User: How does an antibody grip a largely helical surface where nonpolar side chains lie among glutamines and charged residues? Burying the greasy groups is favorable, but polar groups stripped of water need new partners. My target is the UPF0342 protein SPG_1313 from Streptococcus pneumoniae serotype 19F, and my binder is an antibody Fv.

The target sequence is: MSNIYDSANELSRGLRGLPEYKAVKAAKDAIAADAEASKIFTEYLAFQEEIQKLAQTGQMPDASFQAKMEGFGKQIQGNSLLSEFFTKQQQLAIYLSDIEKIVFEPVSELLK

The starting Fv is: VH: EVTLKESGPALVKPTQTLTLTCTFSGFSLSSSHVWLGWIRQPPGKALEWLANIIILDLKAYNPSLKNRLTISKDTSKNQVVLTMTNMDPVDTATYYCARIDIVLDEVWGQGTMVTVSS VL: DIQMTQSPSSLSASVGDRVTITCLASEDIHEILAWYQQKPGKAPKLLIYAADFLESGVPSRFSGSGSGTDYTLTISSLQPEDFATYYCQQDDISSSTFGGGTKVEIK

A model of the two together, with the target as the first chain:
Amino acid sequence: MSNIYDSANELSRGLRGLPEYKAVKAAKDAIAADAEASKIFTEYLAFQEEIQKLAQTGQMPDASFQAKMEGFGKQIQGNSLLSEFFTKQQQLAIYLSDIEKIVFEPVSELLK
Amino acid sequence: EVTLKESGPALVKPTQTLTLTCTFSGFSLSSSHVWLGWIRQPPGKALEWLANIIILDLKAYNPSLKNRLTISKDTSKNQVVLTMTNMDPVDTATYYCARIDIVLDEVWGQGTMVTVSS
Amino acid sequence: DIQMTQSPSSLSASVGDRVTITCLASEDIHEILAWYQQKPGKAPKLLIYAADFLESGVPSRFSGSGSGTDYTLTISSLQPEDFATYYCQQDDISSSTFGGGTKVEIK
Repeated sequence: MSNIYDSANELSRGLRGLPEYKAVKAAKDAIAADAEASKIFTEYLAFQEEIQKLAQTGQMPDASFQAKMEGFGKQIQGNSLLSEFFTKQQQLAIYLSDIEKIVFEPVSELLK
Repeated sequence: EVTLKESGPALVKPTQTLTLTCTFSGFSLSSSHVWLGWIRQPPGKALEWLANIIILDLKAYNPSLKNRLTISKDTSKNQVVLTMTNMDPVDTATYYCARIDIVLDEVWGQGTMVTVSS
Repeated sequence: DIQMTQSPSSLSASVGDRVTITCLASEDIHEILAWYQQKPGKAPKLLIYAADFLESGVPSRFSGSGSGTDYTLTISSLQPEDFATYYCQQDDISSSTFGGGTKVEIK
């Protein structure tokens, strides 16, 4: 019987081998190599931190926050490197969601 | 492929509570740029927004209906659930769920018709 | 609550016509405005968001403009598939309001 931590590490290594993971990695590397895409991506990541702080306080976004979100949407959808990254990230997120359900099924059974 | 499908009762009696489920695939609600909303449309009338589940677990409701609405998510089942209390014949409508995404395309379900009558 | 007044409520037009639909907001909505197309029995389809940005796959004959309280959807040359009902929406994620709709019919 393998140690549960050994199994978790094996899963982690398996994830790095997924085509979906490799596609996200390639898209991120392409962003890093492009000055314009890299700048927008960095600003968006900082904005995501603002979103997390807003959620922690329970406050609703105001109109200026919404306008900023839509502004990033315009910039990302208008940049093929960024669009590709988010498309591939969503594909990986589906796979991760499926794995999460499998891993946590035993806990879900206890809480029924 | 992103999909959303609304499910729930086609017929509800006045005063009952309506429970609608949006089952989705092809995306994750854990992203800060993805939200899910509920919109309804009475036959022959305009669209009316009901509720959004946004930004991790923040929730927004139509002010005229907020005392009757509850939105929640069940990530283990890929579902978002809308509950509407004290149904009335004026609530007869097609109910839609939609994924709002500031970085990707917006996607709507087909809608489900709910009739409220005795 | 923000009120969205959409006009006209209906119009008749011929293929090739230039069609203009307007929405007036009761207060400044800071270009947080969307336009939808809906055909009978179908879910609405997003055409334009952020007042003037075309959704992916939407034909370039559709355009949006406006700021503050006044917004416009324009179809530069109406096509047979454009006969539908159009809605504007103040689409703030924390609060949203739709206009009353504009039915575009064949003349």

Expert: Every verdict on binding here is a prediction from a modeled interface, with neither structures nor outcomes measured. HC and LC mark the binder's heavy and light chains, each numbered sequentially. Each mutant is compared with the parent sequence, meaning the best design so far.

User: Is the Fv a worse binder after HC I54M?

Expert: No, it is predicted to bind about the same. This CDR-H2 edit trades a branched nonpolar side chain for a flexible one. Neither the starting Fv nor the mutant has a reliable placement on the target, so their contacts are uncertain. The parent sequence stays.

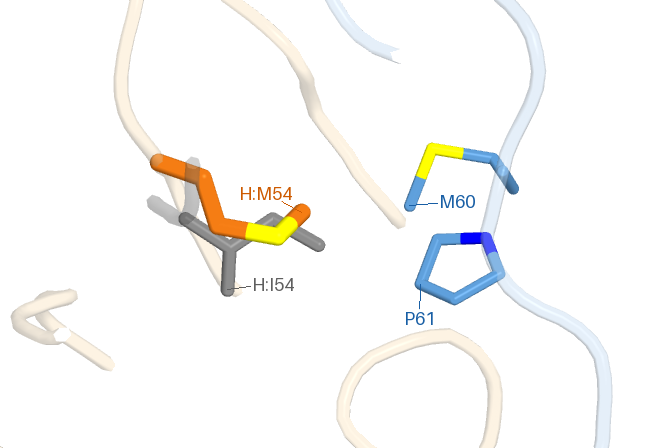
HC I54M is shown with target M60 and P61, with the old side chain gray, the new one orange and target residues blue. Only one of the repeated predictions is pictured each time, with dashes for its possible hydrogen bonds; the text follows the consensus of the predictions, so the two can differ.

User: Does HC L104Y reduce affinity for the target?

Expert: Yes, predicted affinity seems to decrease. Tyrosine brings a large ring and a hydroxyl into CDR-H3. The bulk may be awkward there, but without a settled pose that is only an inference.

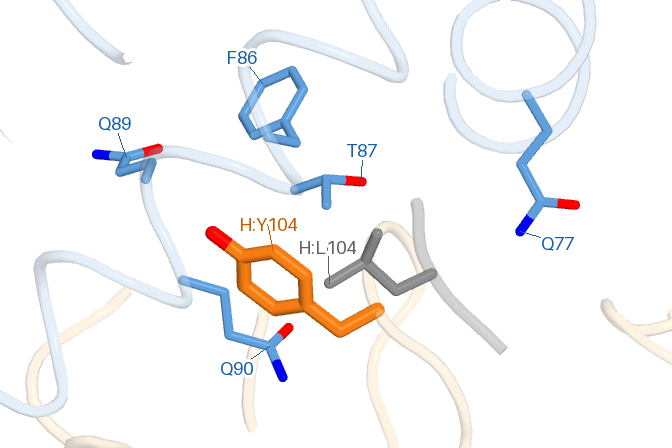
HC L104Y is shown with target Q77, F86, T87, Q89 and Q90.

User: Does LC A50K leave affinity intact?

Expert: No, computed affinity drops. A small methyl group in CDR-L2 becomes a long, positively charged side chain. Either size or charge could be responsible, and the geometry is too uncertain to separate them.

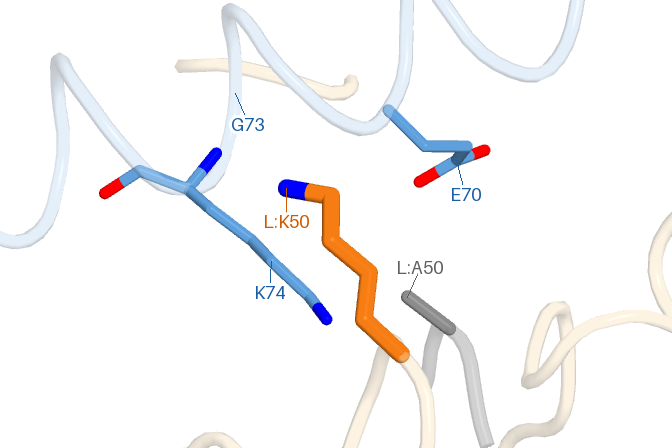
LC A50K is shown with target E70, G73 and K74.

User: Would ordering HC S31N give me a better binder than I have now?

Expert: No, an equivalent one is expected. Serine and asparagine are both small and polar, so this CDR-H1 edit changes the chemistry little. The binding mode remains unresolved, and the edit is not kept.

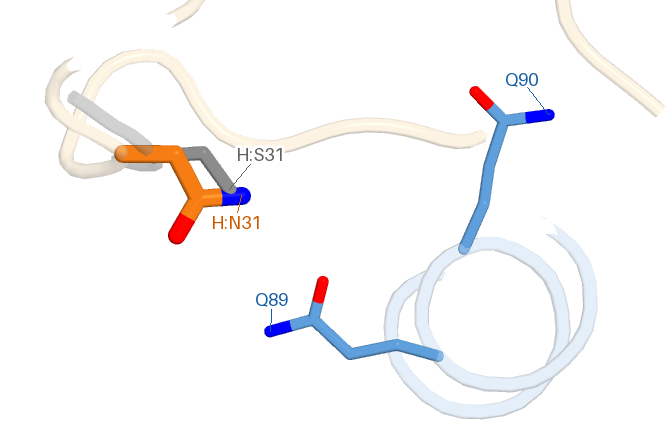
HC S31N is shown with target Q89 and Q90.

User: Is LC I32F harmful or helpful to the complex?

Expert: Harmful, by prediction. This CDR-L1 position stays nonpolar but gains a broad, rigid ring. Its shape may fit less well, though no dependable contacts confirm that.

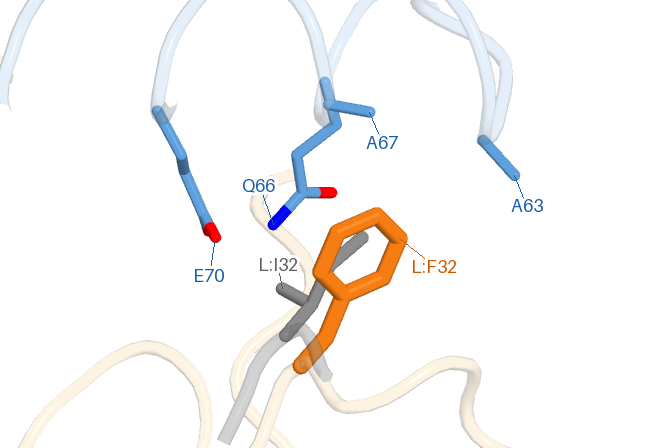
LC I32F is shown with target A63, Q66, A67 and E70.

User: Compared with the parent sequence, does HC L56M + HC V103I + LC F53Y improve binding?

Expert: No, modeled binding is on a par. These are conservative edits: a more flexible side chain in CDR-H2, an extra carbon in CDR-H3 and an added hydroxyl in CDR-L2. The Fv still finds no clear position on the target, so the parent sequence stands.

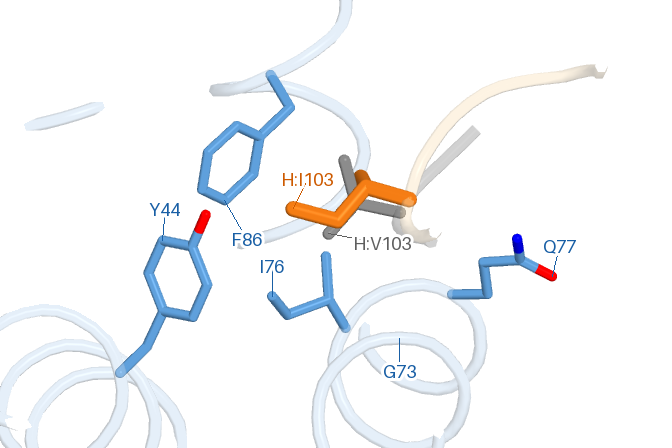
HC V103I is shown with target Y44, G73, I76, Q77 and F86.

User: Does LC S94M make a worse binder than the parent sequence?

Expert: No, it is expected to bind about the same. Methionine offers more nonpolar surface than serine in CDR-L3, but no well-defined interface emerges, and the edit is left behind.

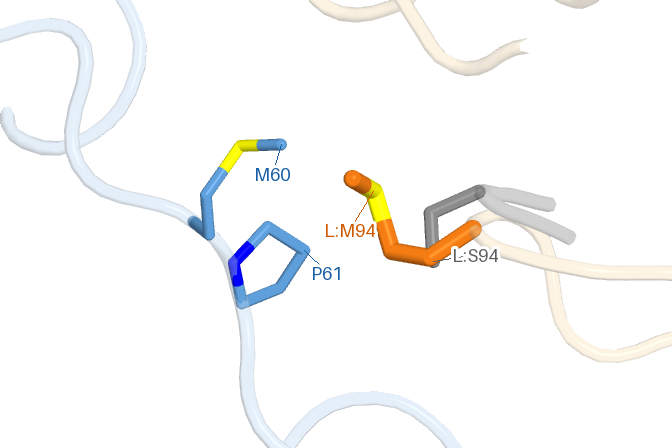
LC S94M is shown with target M60 and P61.

User: Does HC L104H lower affinity?

Expert: No, predicted affinity seems steady. Histidine is tolerated where tyrosine is not, so a ring or polarity alone is unlikely to be the trouble. Its smaller size may matter, although there are no trustworthy contacts to check. Leucine stays.

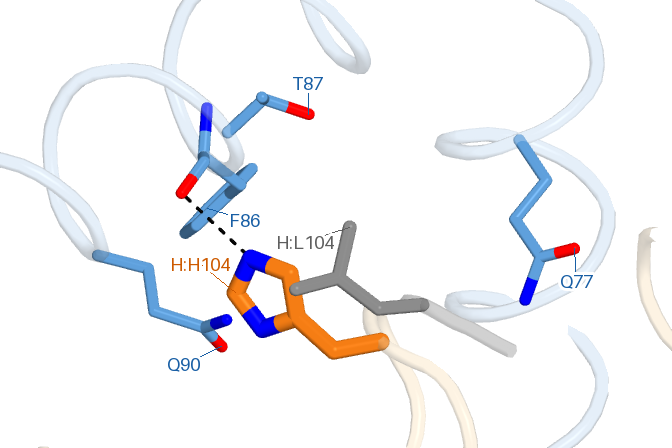
HC L104H is shown with target Q77, F86, T87 and Q90.

User: Is affinity intact after HC L104N + LC H30V + LC I32Y?

Expert: No, modeled affinity drops. CDR-H3 gains a polar amide, while CDR-L1 loses a histidine and gains a tyrosine. Both mutants with a ring at LC position 32 fare worse, which is suggestive, but three simultaneous edits and an uncertain pose prevent assigning blame.

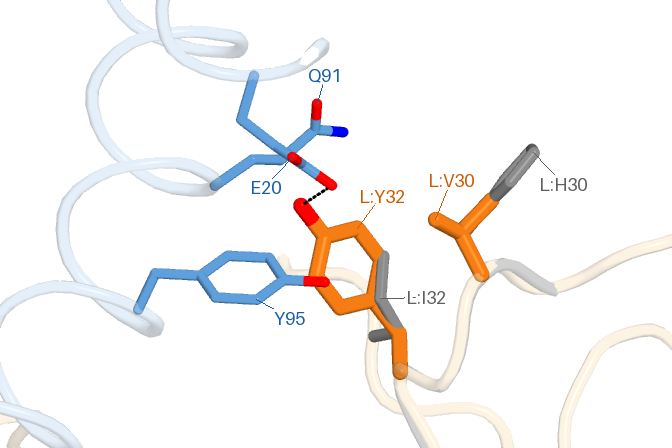
LC I32Y and LC H30V are shown with target E20, Q91 and Y95, with the old binder overlaid on the new pose.

User: Would HC L58G be a better binder to order?

Expert: No, it is predicted to be a worse one. Glycine removes a nonpolar side chain from CDR-H2 and loosens the backbone. Either could hurt, and the unsettled placement cannot say which. The starting Fv remains the parent sequence.

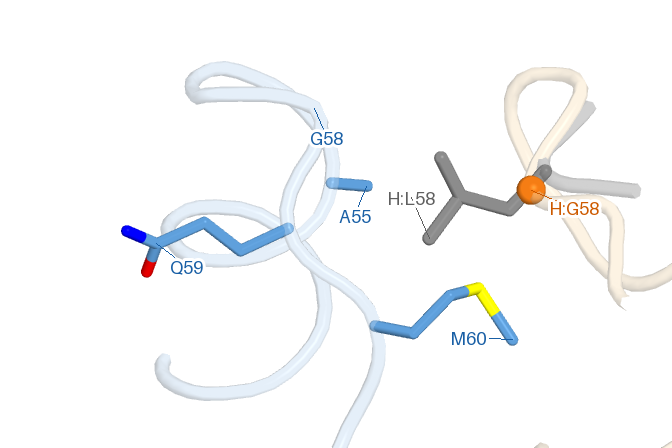
HC L58G is shown with target A55, G58, Q59 and M60.

User: Does HC I54F + HC L56M + HC V103I harm or help the complex?

Expert: It helps greatly in the prediction and becomes the parent sequence. The Fv now has a well-defined pose. HC F54 rests against target I51, M60 and P61, a nonpolar cluster suited to an aromatic ring. HC M56 lies along target Q52, A55 and Q56. HC I103 nestles against target Y44, I76 and F86, while its backbone hydrogen-bonds to target Q77.

The edits at HC positions 56 and 103 also occur in the neutral mutant containing LC F53Y, which hints that HC F54 matters. No mutant isolates it, however, so the gain belongs to the trio.

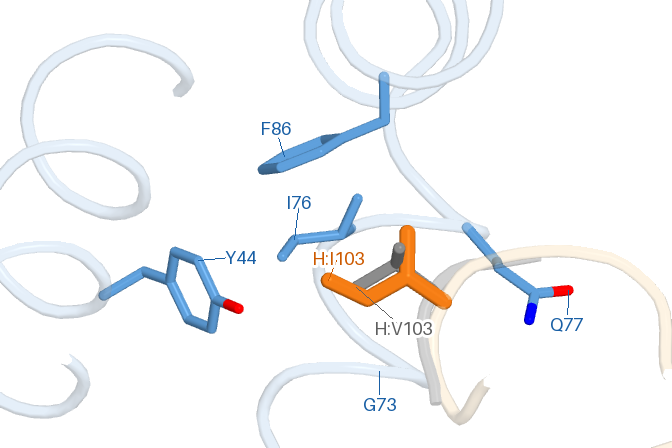
HC V103I is shown with target Y44, G73, I76, Q77 and F86.

User: Against this parent sequence, does HC L58R improve binding?

Expert: No, predicted binding declines sharply. HC L58 sits against target A55, G58, Q59 and M60, and with arginine the Fv loses its defined pose altogether. A long, charged side chain plausibly suits that uncharged patch poorly. Since glycine also does worse, leucine's nonpolar bulk seems useful, and it stays.

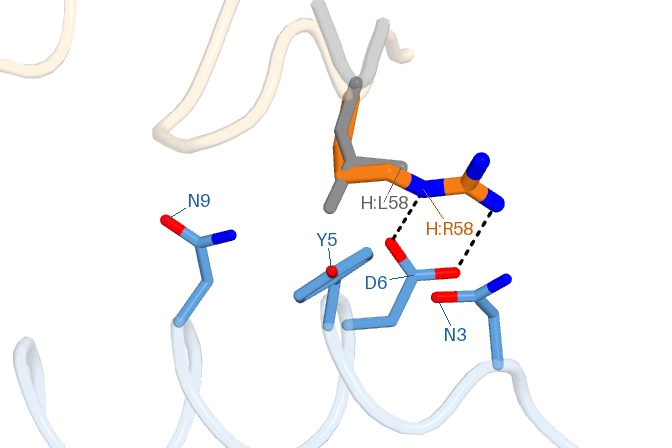
HC L58R is shown with target N3, Y5, D6 and N9, with the old binder overlaid on the new pose.

User: Is the Fv a worse binder after LC D92L?

Expert: No, it is predicted to bind better, and the edit joins the parent sequence. The CDR-L3 aspartate only grazes target P61, A63 and Q66, whereas leucine settles against target A63 and Q66. Leucine probably covers this uncharged surface without the cost of dehydrating a carboxylate.

Elsewhere, LC H30 gains contact with target A63, LC I93 reaches target M69, and LC A50 forms a backbone hydrogen bond to target K74. HC L58 loses contact with target Q59.

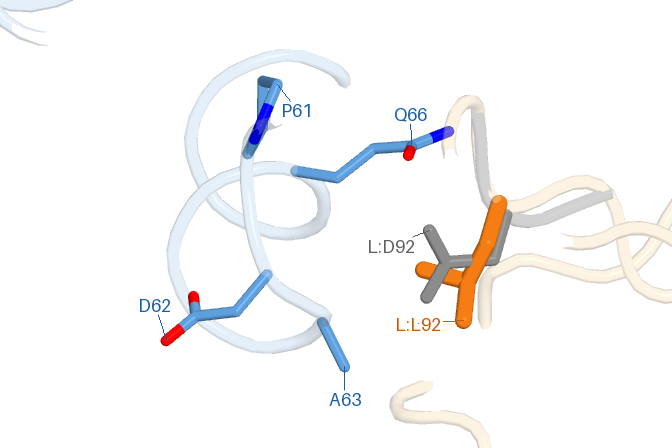
LC D92L is shown with target P61, D62, A63 and Q66.

User: Does HC S31T + HC M56G + LC F53Y reduce affinity?

Expert: No, computed affinity seems steady. HC position 31 has no lasting target contact either way. HC G56 gives up methionine's packing and merely brushes target A55, while LC Y53 keeps phenylalanine's contact with target K74 but loses target Q77.

HC S32 gains a hydrogen bond to target Y44, HC H33 meets target F86, and HC L58 regains target Q59. In exchange, HC F54 leaves target M60, HC L104 leaves target F86, and HC N78 loses its hydrogen bond to target S97. Gains and losses may cancel, and the parent sequence is unchanged.

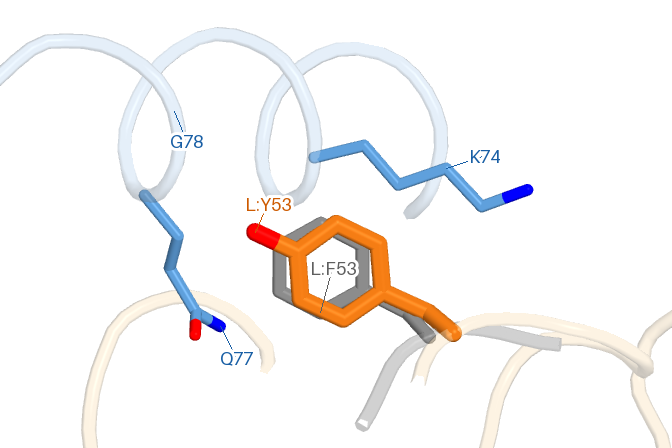
LC F53Y is shown with target K74, Q77 and G78.

User: Does HC I55V + HC L104N + LC L92Q leave affinity intact?

Expert: Yes, predicted affinity is intact. In CDR-H2, HC I55 presses on target A55, whereas valine only skims target Q52 and A55. HC N104 keeps target Q90 but loses target F86, and LC Q92 keeps target A63 but loses target Q66.

HC M56 also parts from target Q52, LC I93 parts from target P61, and LC D91 comes near the like charge of target E70. These mostly unfavorable changes do not explain the even outcome. None of the edits is carried forward.

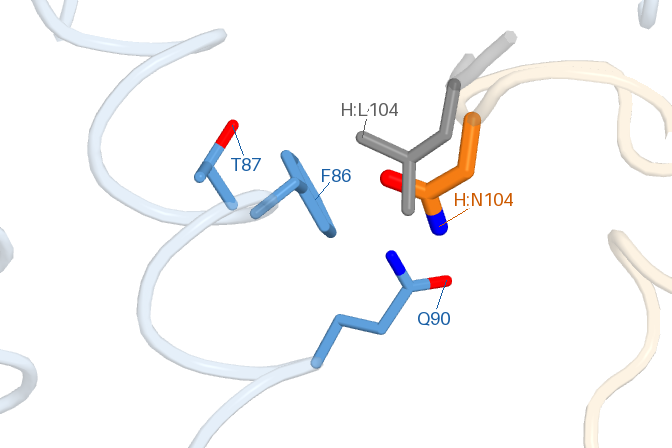
HC L104N is shown with target F86, T87 and Q90.

User: Would ordering HC S28L give me a better binder?

Expert: Yes, a better one is predicted, and the edit is kept. The CDR-H1 serine makes no consistent target contact, but leucine reaches target A93, I94 and S97. Covering this largely nonpolar stretch of helix is the likely benefit. HC G26 also gains a backbone hydrogen bond to target Q90, while HC N78 loses its bond to target S97.

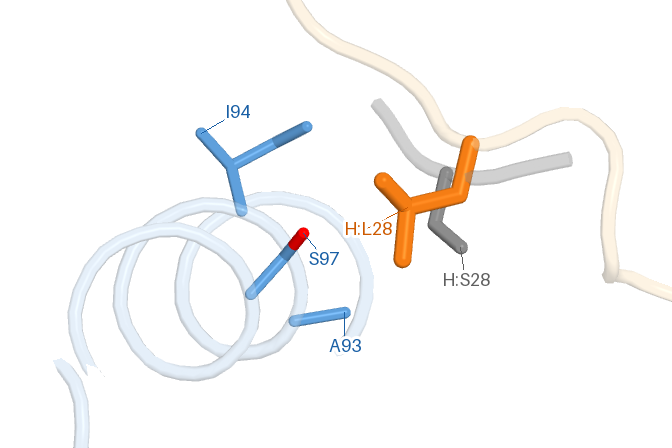
HC S28L is shown with target A93, I94 and S97.

User: Which design comes out best overall?

Expert: The Fv carrying HC S28L + HC I54F + HC L56M + HC V103I + LC D92L. It is predicted to bind far better than the start, with a confidently modeled interface.

Its sequence is: VH: EVTLKESGPALVKPTQTLTLTCTFSGFLLSSSHVWLGWIRQPPGKALEWLANIFIMDLKAYNPSLKNRLTISKDTSKNQVVLTMTNMDPVDTATYYCARIDIILDEVWGQGTMVTVSS VL: DIQMTQSPSSLSASVGDRVTITCLASEDIHEILAWYQQKPGKAPKLLIYAADFLESGVPSRFSGSGSGTDYTLTISSLQPEDFATYYCQQDLISSSTFGGGTKVEIK

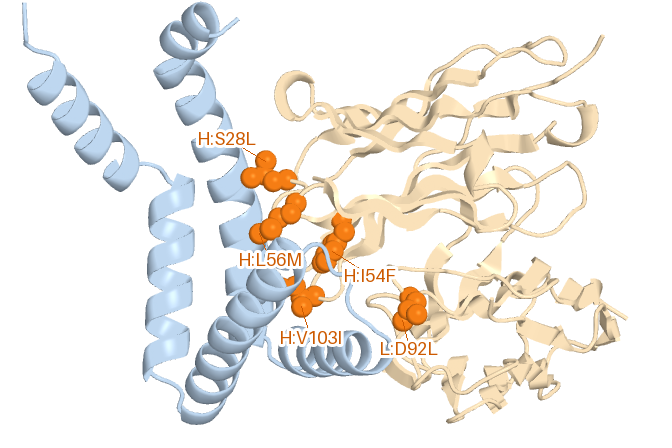
The whole final complex is shown with the target pale blue, the binder pale orange and the side chains that differ from the start as orange spheres.

User: What does this target want from a binder?

Expert: The predictions favor nonpolar side chains spread over several patches. Aromatic HC F54 and aliphatic HC L58 cover the region around target M60, and branched HC I103 meets target I76 and F86. Leucine suits HC position 28, against target A93 and I94, and LC position 92, against target A63 and Q66. Glutamine is tolerated at LC position 92 in combination, so shedding the charge may be part of that gain.

The modeled interface also gives polar groups partners: HC S32 with target Q48, HC R99 with target Q90, LC Y49 with target Q77, and LC D52 in a salt bridge with target K74. HC positions 55, 56 and 104 appear more forgiving, at least in the combinations examined.

The predictions argue against arginine or glycine at HC position 58. With less structural support, they also disfavor tyrosine at HC position 104, lysine at LC position 50 and an aromatic ring at LC position 32.